# Replacements in a minibinder against a DUF4878 domain-containing protein

The target is a DUF4878 domain-containing protein from Flavobacteriaceae.

Target sequence: MKRILLYSFLLALVGCNEKKMSHTETAKAVAESFYQGDKEKLEKHTTAETYANFMTIQNLYSEDSEANFNVIQEQSDGQTAWVKFTTSFTDEPEIFKLIMEDGRWKVAERDEGEKIPF

Starting binder: SEVEELVSLLKARAIRDGDSEAYRKVSILEAIYQANSSYAREIAYVLKLILKEVLRKEAAAAQ

Co-folded model of the target and the binder:
């Protein structure tokens, strides 16, 4: 009885998640969308300000190729997250700030003078 | 910085070659970079693609 109720509770928690993406999954989606030119996916996972800038940069010149996304370091307090990652497109790691907006993680711009926690 | 070095290089080549479209693209990227450093890696990536295309055109013209 207790084990069945525990499994049901855990399954309900997973099911109630409704396929919410983690901060690292969101960072992956944004990085891949930018380098592959997927504007709809990019817009879905960025704040409006970040989308406008990423789209402007991406529209100037892009190639469709494999991103090879790998997380190096990440942290989250549930409202703000930071993901450090590599792709095959850059020689140095990239760092995204993410914010929780309307129940979803979105890649956002850093505030002026904001210190990267790594 | 890598972005600043690439911008300087590409603007000089664009002026030398009369390539107003390359100059325009580099100038837009520079403006975004100076307004917010959050996009430095993405900007550097696109600047490197522009450089690759400039060098490819130079090699083709030397044929």

Every structure here is predicted, and every verdict on binding is computed from those structures, not measured.

## Y45M+V46I

The starting binder is the first reference for comparison. On its helix 3, Tyr45 rests against the target's Tyr35 and Phe89, and Val46 against the target's Ile57 and Tyr61. The mutant is predicted to bind far worse and has no reliable placement. Losing an aromatic ring or crowding the space around position 46 could be responsible.

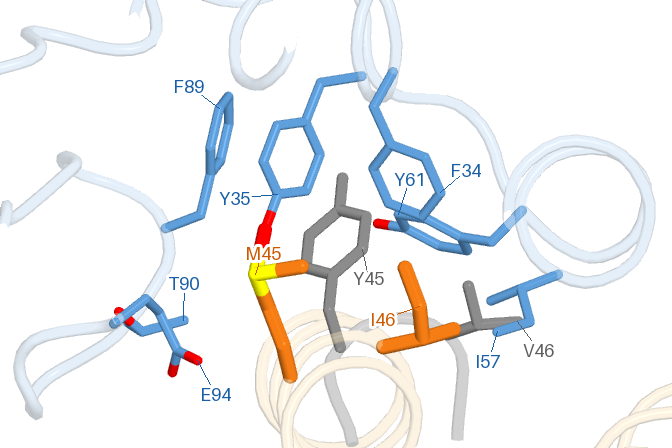
Y45M+V46I near target Tyr35, Ile57, Tyr61 and Phe89, with old side chains gray, new ones orange and target residues blue. These views use one predicted model apiece and draw its polar contacts as dashes; only those that persist from model to model count as bonds in the text.

## S38K+Y39F+E42L+K48F

In the binder's loop, Ser38 hydrogen-bonds to the backbone of target Arg110. Its neighbor Tyr39 lies among target Thr50, Phe54 and Ile57 and hydrogen-bonds to Asn53 and Glu109. On helix 3, Glu42 meets target Phe34 and Phe54, while Lys48 forms a salt bridge with target Asp91.

These replacements are predicted to destabilize the complex severely, leaving the contacts uncertain. Removing several polar links at once probably contributes.

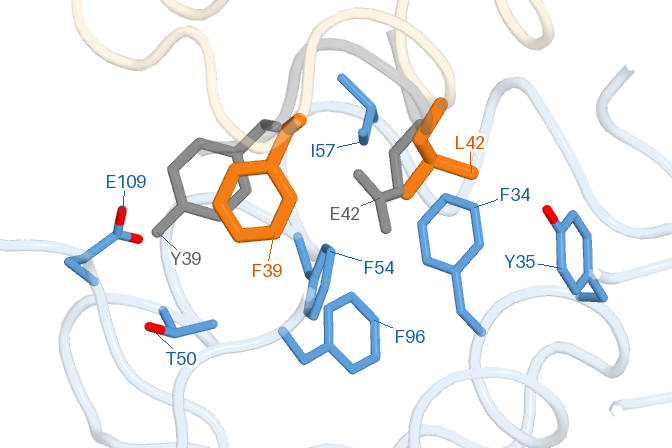
Y39F and E42L with target Phe34, Phe54, Ile57 and Glu109.

## Y39M+R41W+Y45D+K52A

The binder's Tyr39 and Tyr45 both lose their rings. On helix 3, Arg41 lies along target Glu92 and Glu94 and bonds to the Pro93 backbone, while Lys52 grazes target Glu63. By the model, this mutant is much less likely to bind. No dependable arrangement emerges, plausibly because two broad aromatic surfaces are gone.

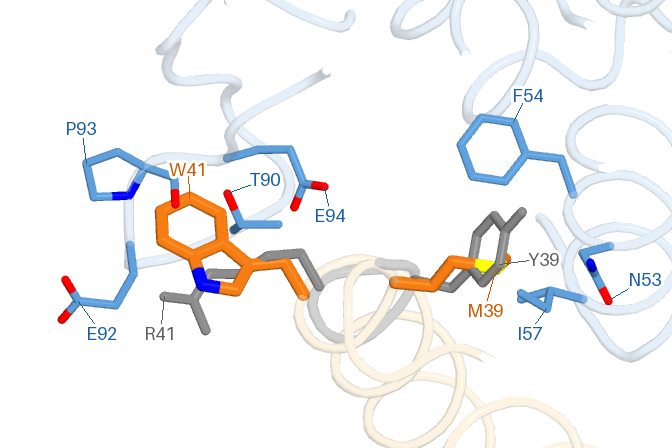
Y39M and R41W, laid onto the reference's pose, with target Phe54, Ile57, Glu92 and Glu94.

## L29A+R41G+E42Q+L55I

Binder Leu29, on helix 2, touches target Ile57 and Leu60. Binder Arg41 and Glu42 both sit by target Glu94, where Glu42 brings two negative charges together. Leu55, on helix 3, has no lasting contact.

The mutant is predicted to bind better and becomes the reference. Gln42 keeps the contacts with target Phe34 and Phe54, adds Ile57 and hydrogen-bonds to Glu94, while Ala29 and Gly41 only skim the target. Turning repulsion into a hydrogen bond is an attractive explanation, although E42Q is not tested alone.

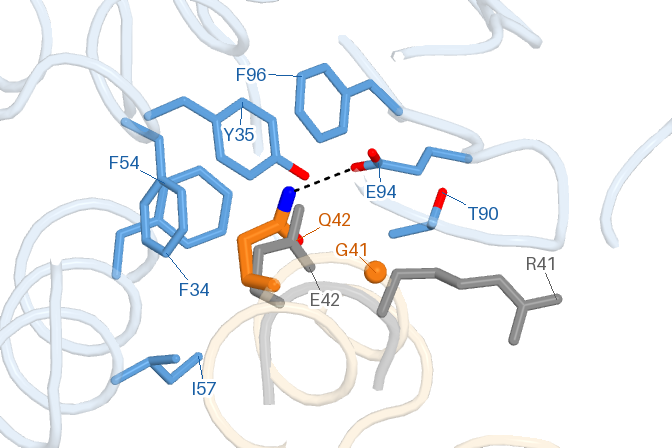
E42Q and R41G with target Phe34, Phe54 and Glu94.

## E53D

Binder Glu53, on helix 3, leans on target Tyr61. Shortening it by one carbon is predicted to be harmless but no real help, so the reference stays. Asp53 keeps the charge and the contact, which may be why little changes.

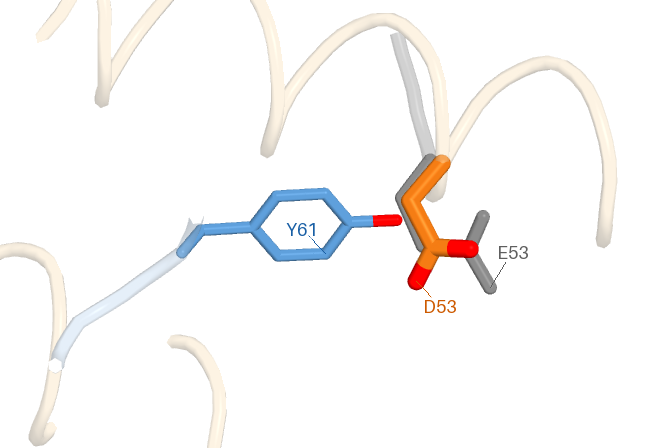
E53D beside target Tyr61.

## K25Y+I28V+I50T+K52R

On helix 2, Lys25 and Ile28 touch target Leu60, with Lys25 also bonding to its backbone. On helix 3, Ile50 meets target Tyr61 and Lys52 pairs with target Glu63.

Predicted binding is far worse. Arg52 preserves the salt bridge, but Tyr25 shifts to target Ile57, Val28 merely brushes target Thr56 and Thr50 loses steady contact. Binder Ile32, Tyr39 and Gln42 all let go of Ile57, suggesting a disturbed fit along the target's hydrophobic helix.

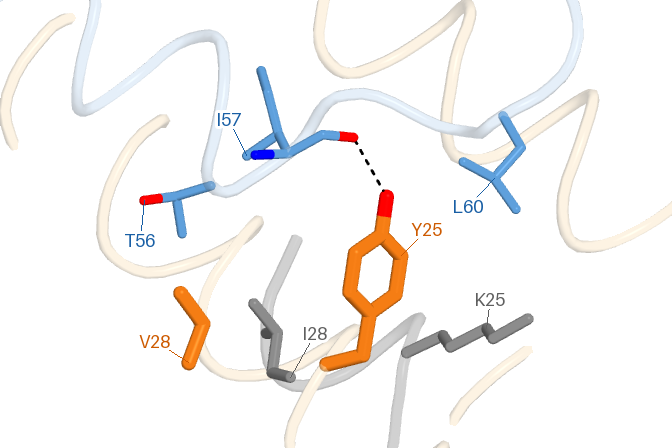
K25Y and I28V with target Thr56, Ile57 and Leu60.

## I32Y+S38N+L49F+E53D

Ile32, on helix 2, covers target Thr56 and Ile57, and Leu49, on helix 3, spans target Tyr61, Ser62 and Glu63. Binder Ser38 and Glu53 contact target Arg110 and Tyr61, respectively.

The combination is predicted to be harmful. Tyr32 and Asn38 hydrogen-bond to target Thr56 and Arg110, but Phe49 misses Ser62, Asp53 disengages, and binder Lys25 and Ser37 lose hydrogen bonds. The larger side chains may gain contacts at their neighbors' expense.

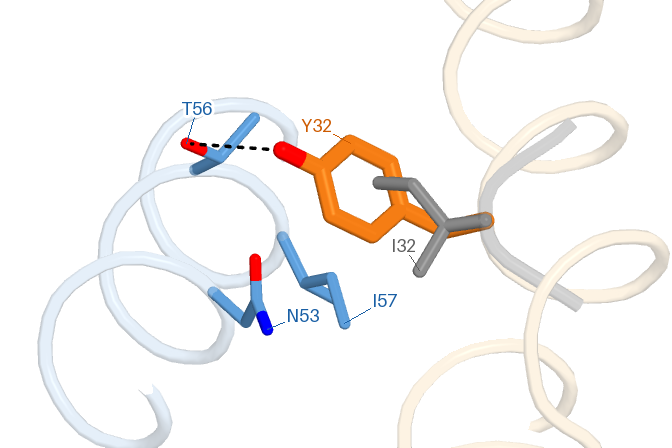
I32Y with target Asn53, Thr56 and Ile57.

## G41P

Gly41, near the start of the binder's helix 3, hardly reaches target Tyr35, Thr90 and Glu94. Proline is predicted to stabilize the complex and is carried forward. Its ring settles against Glu94, although binder Ser37 and Ser38 lose their hydrogen bonds to target Arg110. Proline is often tolerated in a helix's first turn, where its rigidity and added surface may help.

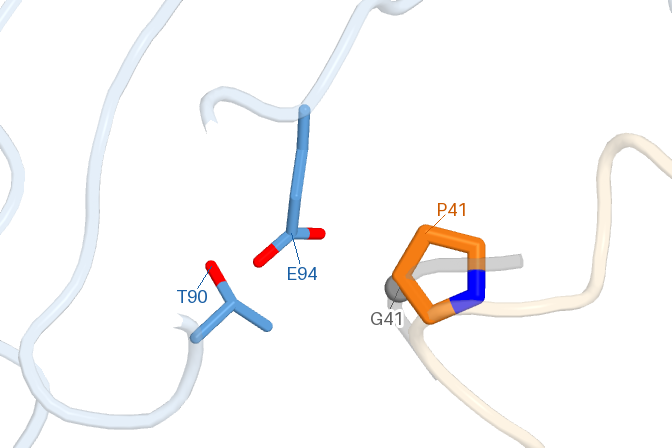
G41P with target Thr90 and Glu94.

## A12S+K25Q+S38T+P41G

Ala12, on helix 1, has no regular target partner. Binder Lys25 holds target Leu60, Ser38 rests on target Arg110, and Pro41 touches target Glu94.

This mutant is more likely to bind, by the model, and takes over as the reference. Gln25 keeps the bond to the Leu60 backbone, Thr38 restores one to the Arg110 backbone, and binder Asn36 gains contact with target Glu109. Ser12 stays out of contact. Since proline outdid glycine on its own, the other replacements probably make up for its removal.

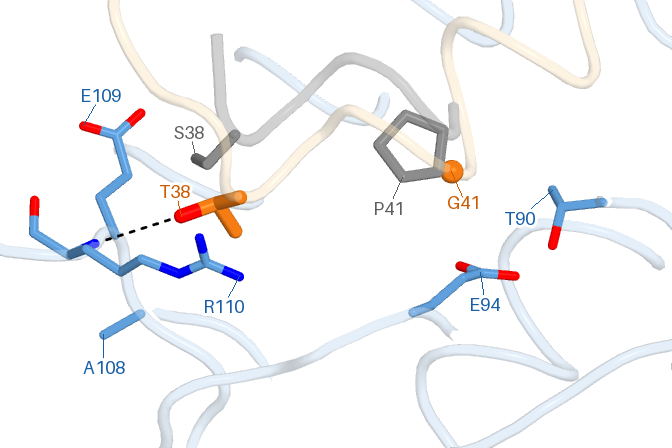
S38T and P41G with target Glu94, Glu109 and Arg110.

## Q25K+I32V+T38S+I43V

Binder Gln25 and Thr38 bond to the target backbone at Leu60 and Arg110, while Ile32 on helix 2 and Ile43 on helix 3 both touch target Ile57. The mutant is predicted to bind worse. Both valines still reach Ile57 and Ser38 bonds to Arg110, but Lys25 makes no hydrogen bond. Binder Tyr39 loses Ile57 and its bond to target Glu109, so trimming nearby side chains may loosen its seat.

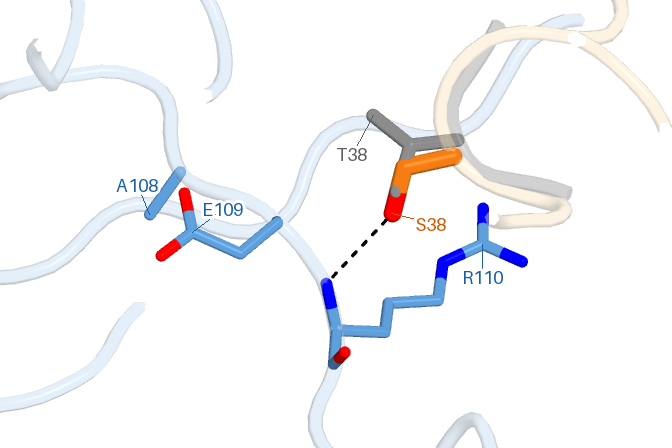
T38S with target Ala108, Glu109 and Arg110.

## T38S+L49Q

Thr38 ties the binder's loop to target Arg110, and Leu49 lies across target Tyr61, Ser62 and Glu63. Together the replacements are predicted to be very harmful. Ser38 keeps the backbone bond, but Gln49 retains only Tyr61, and binder Asn36 and Tyr39 come away from target Glu109. Both the threonine methyl and the nonpolar leucine may support the fit.

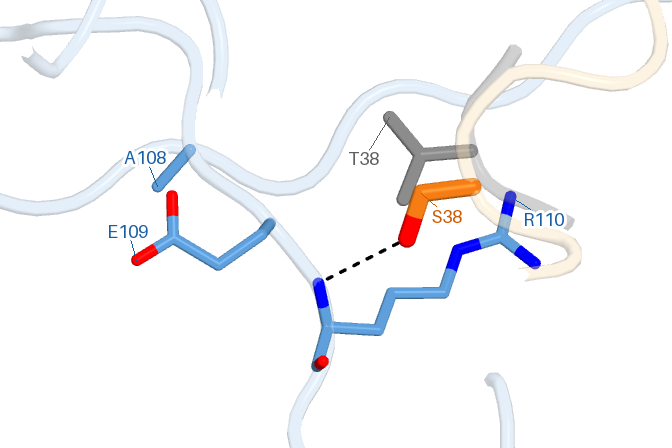
T38S beside target Ala108, Glu109 and Arg110.

## Q25F+A29F+S37I+G41Y

Binder Gln25 bonds to target Leu60, which Ala29 just brushes. Ser37, in the loop, bonds to target Arg110, and Gly41 skims target Glu94. With bulky residues at these sites, the model makes binding far less likely and finds no trustworthy placement. Crowding and lost hydrogen bonds are both plausible causes.

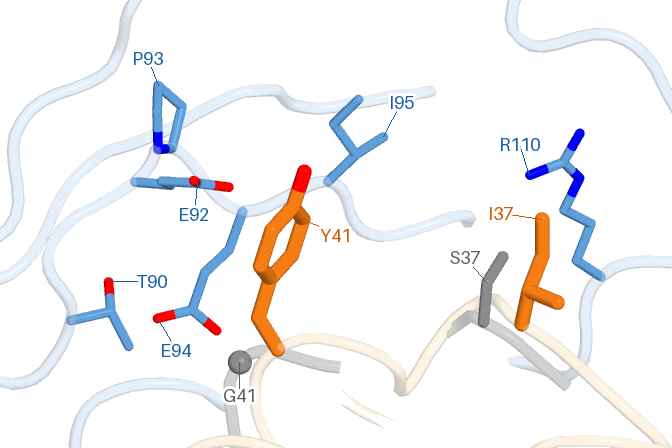
G41Y and S37I with target Thr90, Glu94 and Arg110.

## Y39F+L49V

Binder Tyr39 hydrogen-bonds to target Asn53 and Glu109, and Leu49 covers the target loop from Tyr61 to Glu63. The pair is predicted to destabilize the complex greatly. Phe39 keeps the ring's neighbors but makes neither hydrogen bond, while Val49 misses target Ser62. The tyrosine hydroxyl probably matters, though the shorter residue at 49 may share the blame.

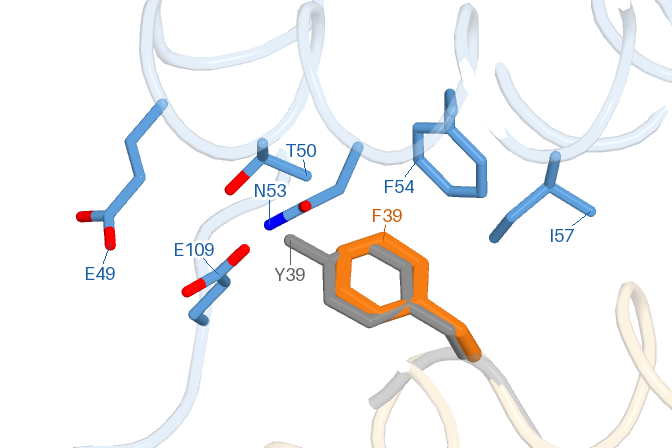
Y39F with target Asn53, Phe54, Ile57 and Glu109.

## N36K

Asn36, in the binder's loop, touches target Glu109 and bonds to the Arg110 backbone. The lysine mutant is predicted to bind much worse, despite new salt bridges to target Glu49 and Glu109. Binder positions 36 and 38 both lose their bonds to the Arg110 backbone, and Lys48 loses its salt bridge to target Asp91. The new charge pairs apparently cannot repay these losses.

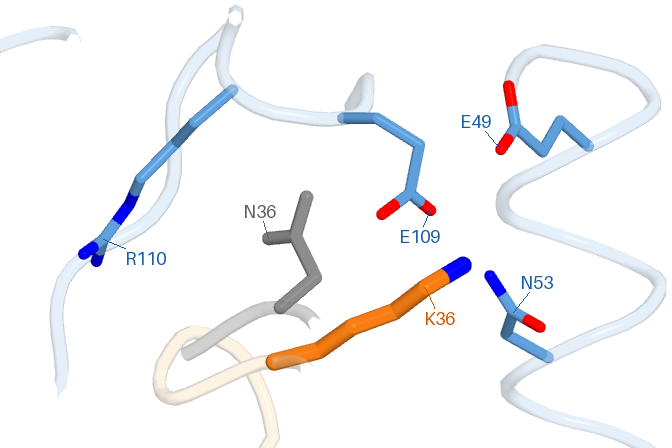
N36K with target Glu49, Glu109 and Arg110.

## Y39R+I43M

Binder Tyr39 sits against target Phe54 and Ile57, sharing the latter with binder Ile43. Replacing both is predicted to be highly harmful, and the new contacts cannot be read with confidence. Although arginine could in principle pair with target Glu109, it is probably a poor substitute for a ring on this hydrophobic surface.

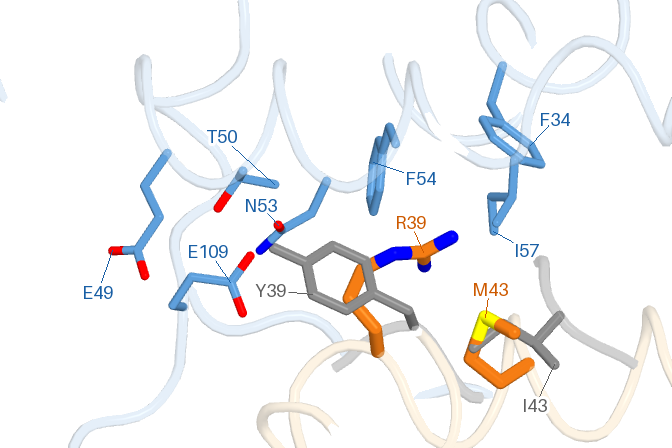
Y39R+I43M with target Phe54, Ile57 and Glu109.

## Q42L+Y45L

Binder Gln42 nestles among target Phe34, Phe54, Ile57 and Phe96, hydrogen-bonding to Tyr35 and Glu94. Binder Tyr45 meets target Tyr35 and Phe89 and bonds to the Glu63 backbone.

Binding becomes much less likely, by the model. The leucines keep most of the nonpolar contacts but none of those hydrogen bonds, suggesting that hydrophobic bulk alone does not satisfy this patch.

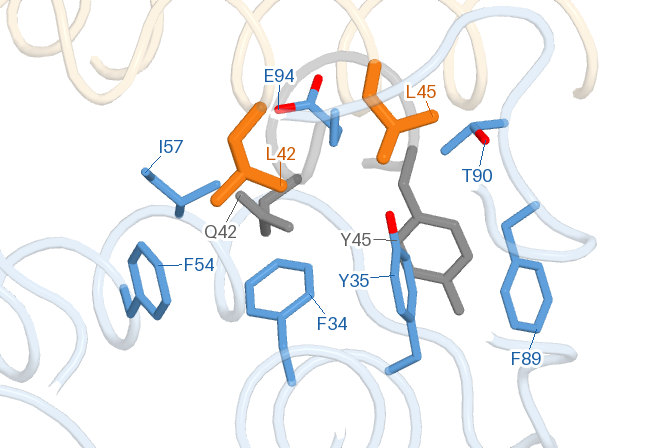
Q42L+Y45L with target Phe34, Tyr35, Phe89 and Glu94.

## S37R+E53I

Binder Ser37 bonds to target Arg110, while Glu53 now only grazes target Tyr61. A large destabilization is predicted. Ile53 does settle on Tyr61, but Arg37 scarcely meets Arg110, binder Thr38 loses its bond there, and binder Tyr39 leaves target Glu109. A positive charge placed beside Arg110 may push the loop out of position.

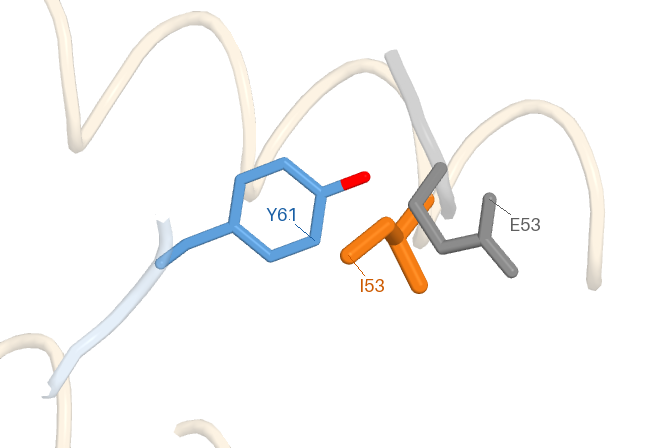
E53I beside target Tyr61.

## Q25K+S37E+Q42P+K52E

The binder's Gln25, Ser37 and Gln42 supply hydrogen bonds to target Leu60, Arg110, Tyr35 and Glu94, and its Lys52 lightly touches target Glu63.

This mutant is predicted to bind far worse. Glu37 gains a salt bridge to Arg110, but Lys25 and Pro42 make no hydrogen bonds to the target, and Glu52 loses contact. Binder Tyr45 and Lys48 also lose bonds to the target backbone, perhaps because proline at 42 distorts helix 3.

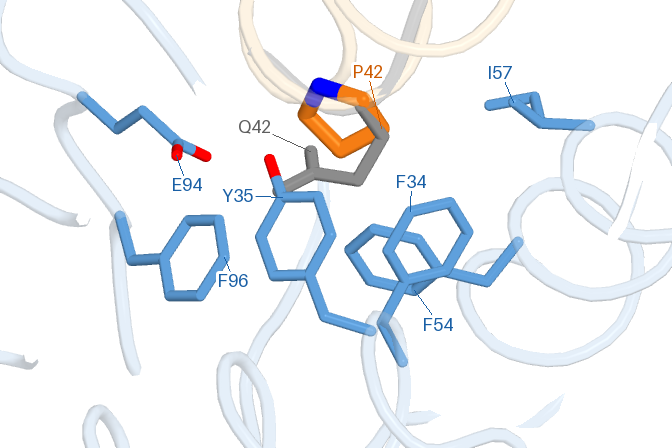
Q42P with target Phe34, Tyr35, Phe54 and Glu94.

## D17N+E53D

Asp17, on helix 1, makes no consistent target contact, and binder Glu53 only brushes target Tyr61. The pair is predicted to be helpful and is kept. Asp53 now rests against Tyr61 and hydrogen-bonds to it, while Asn17 remains out of contact. E53D alone made no clear difference earlier, so the gain may depend on the changed background or on D17N, whose role the contacts do not explain.

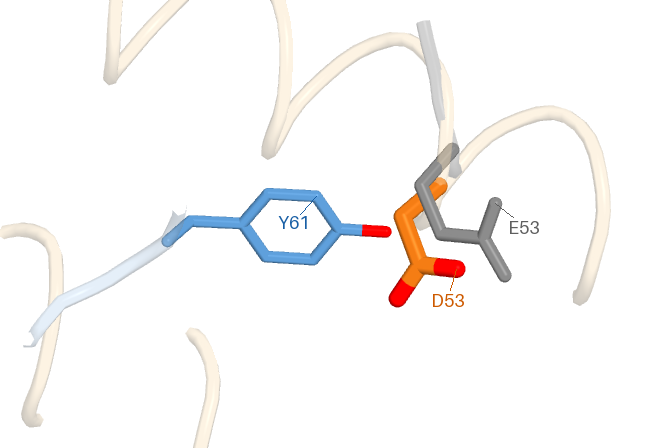
E53D with target Tyr61.

## What this target wants from a binder

The best design overall carries A12S+D17N+K25Q+L29A+S38T+R41G+E42Q+E53D+L55I. It is predicted to bind far better than the start, with a confidently modelled interface.

Final binder: SEVEELVSLLKSRAIRNGDSEAYRQVSIAEAIYQANSTYAGQIAYVLKLILKDVIRKEAAAAQ

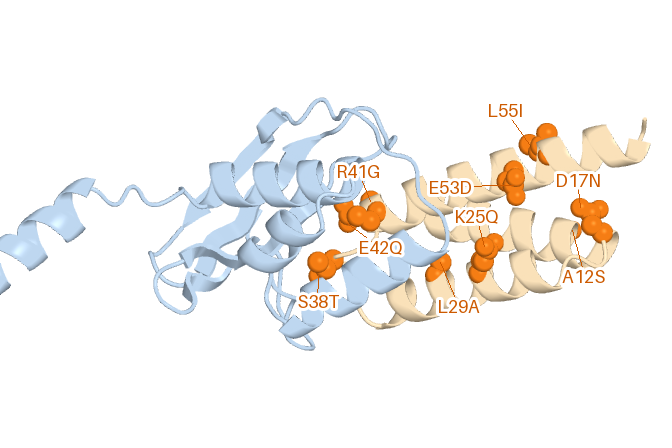
The final complex, with the target pale blue, the binder pale orange and side chains that differ from the start as orange spheres.

The predictions favor aliphatic side chains over the target's Ile57, Leu60 and Tyr61, supplied by binder Ile28, Ile32, Ile43, Val46, Leu49 and Ile50. Alongside them, they favor residues that both cover nonpolar surface and make hydrogen bonds: Tyr39 reaching target Asn53 and Glu109, neutral Gln42 beside target Glu94, and Tyr45 against target Tyr35 and Phe89.

Around this core, the preferred binder residues are polar, with Gln25 at target Leu60, Asp53 at target Tyr61, and compact Asn36, Ser37 and Thr38 near target Arg110. Binder position 41 accepts glycine or proline.

The predictions disfavor long positive side chains in the binder's loop, added bulk on helix 2, trimmed aliphatic contacts, and loss of hydrogen bonding at 39, 42 or 45. Most of these lessons come from combined replacements, so the role of any single position remains an inference.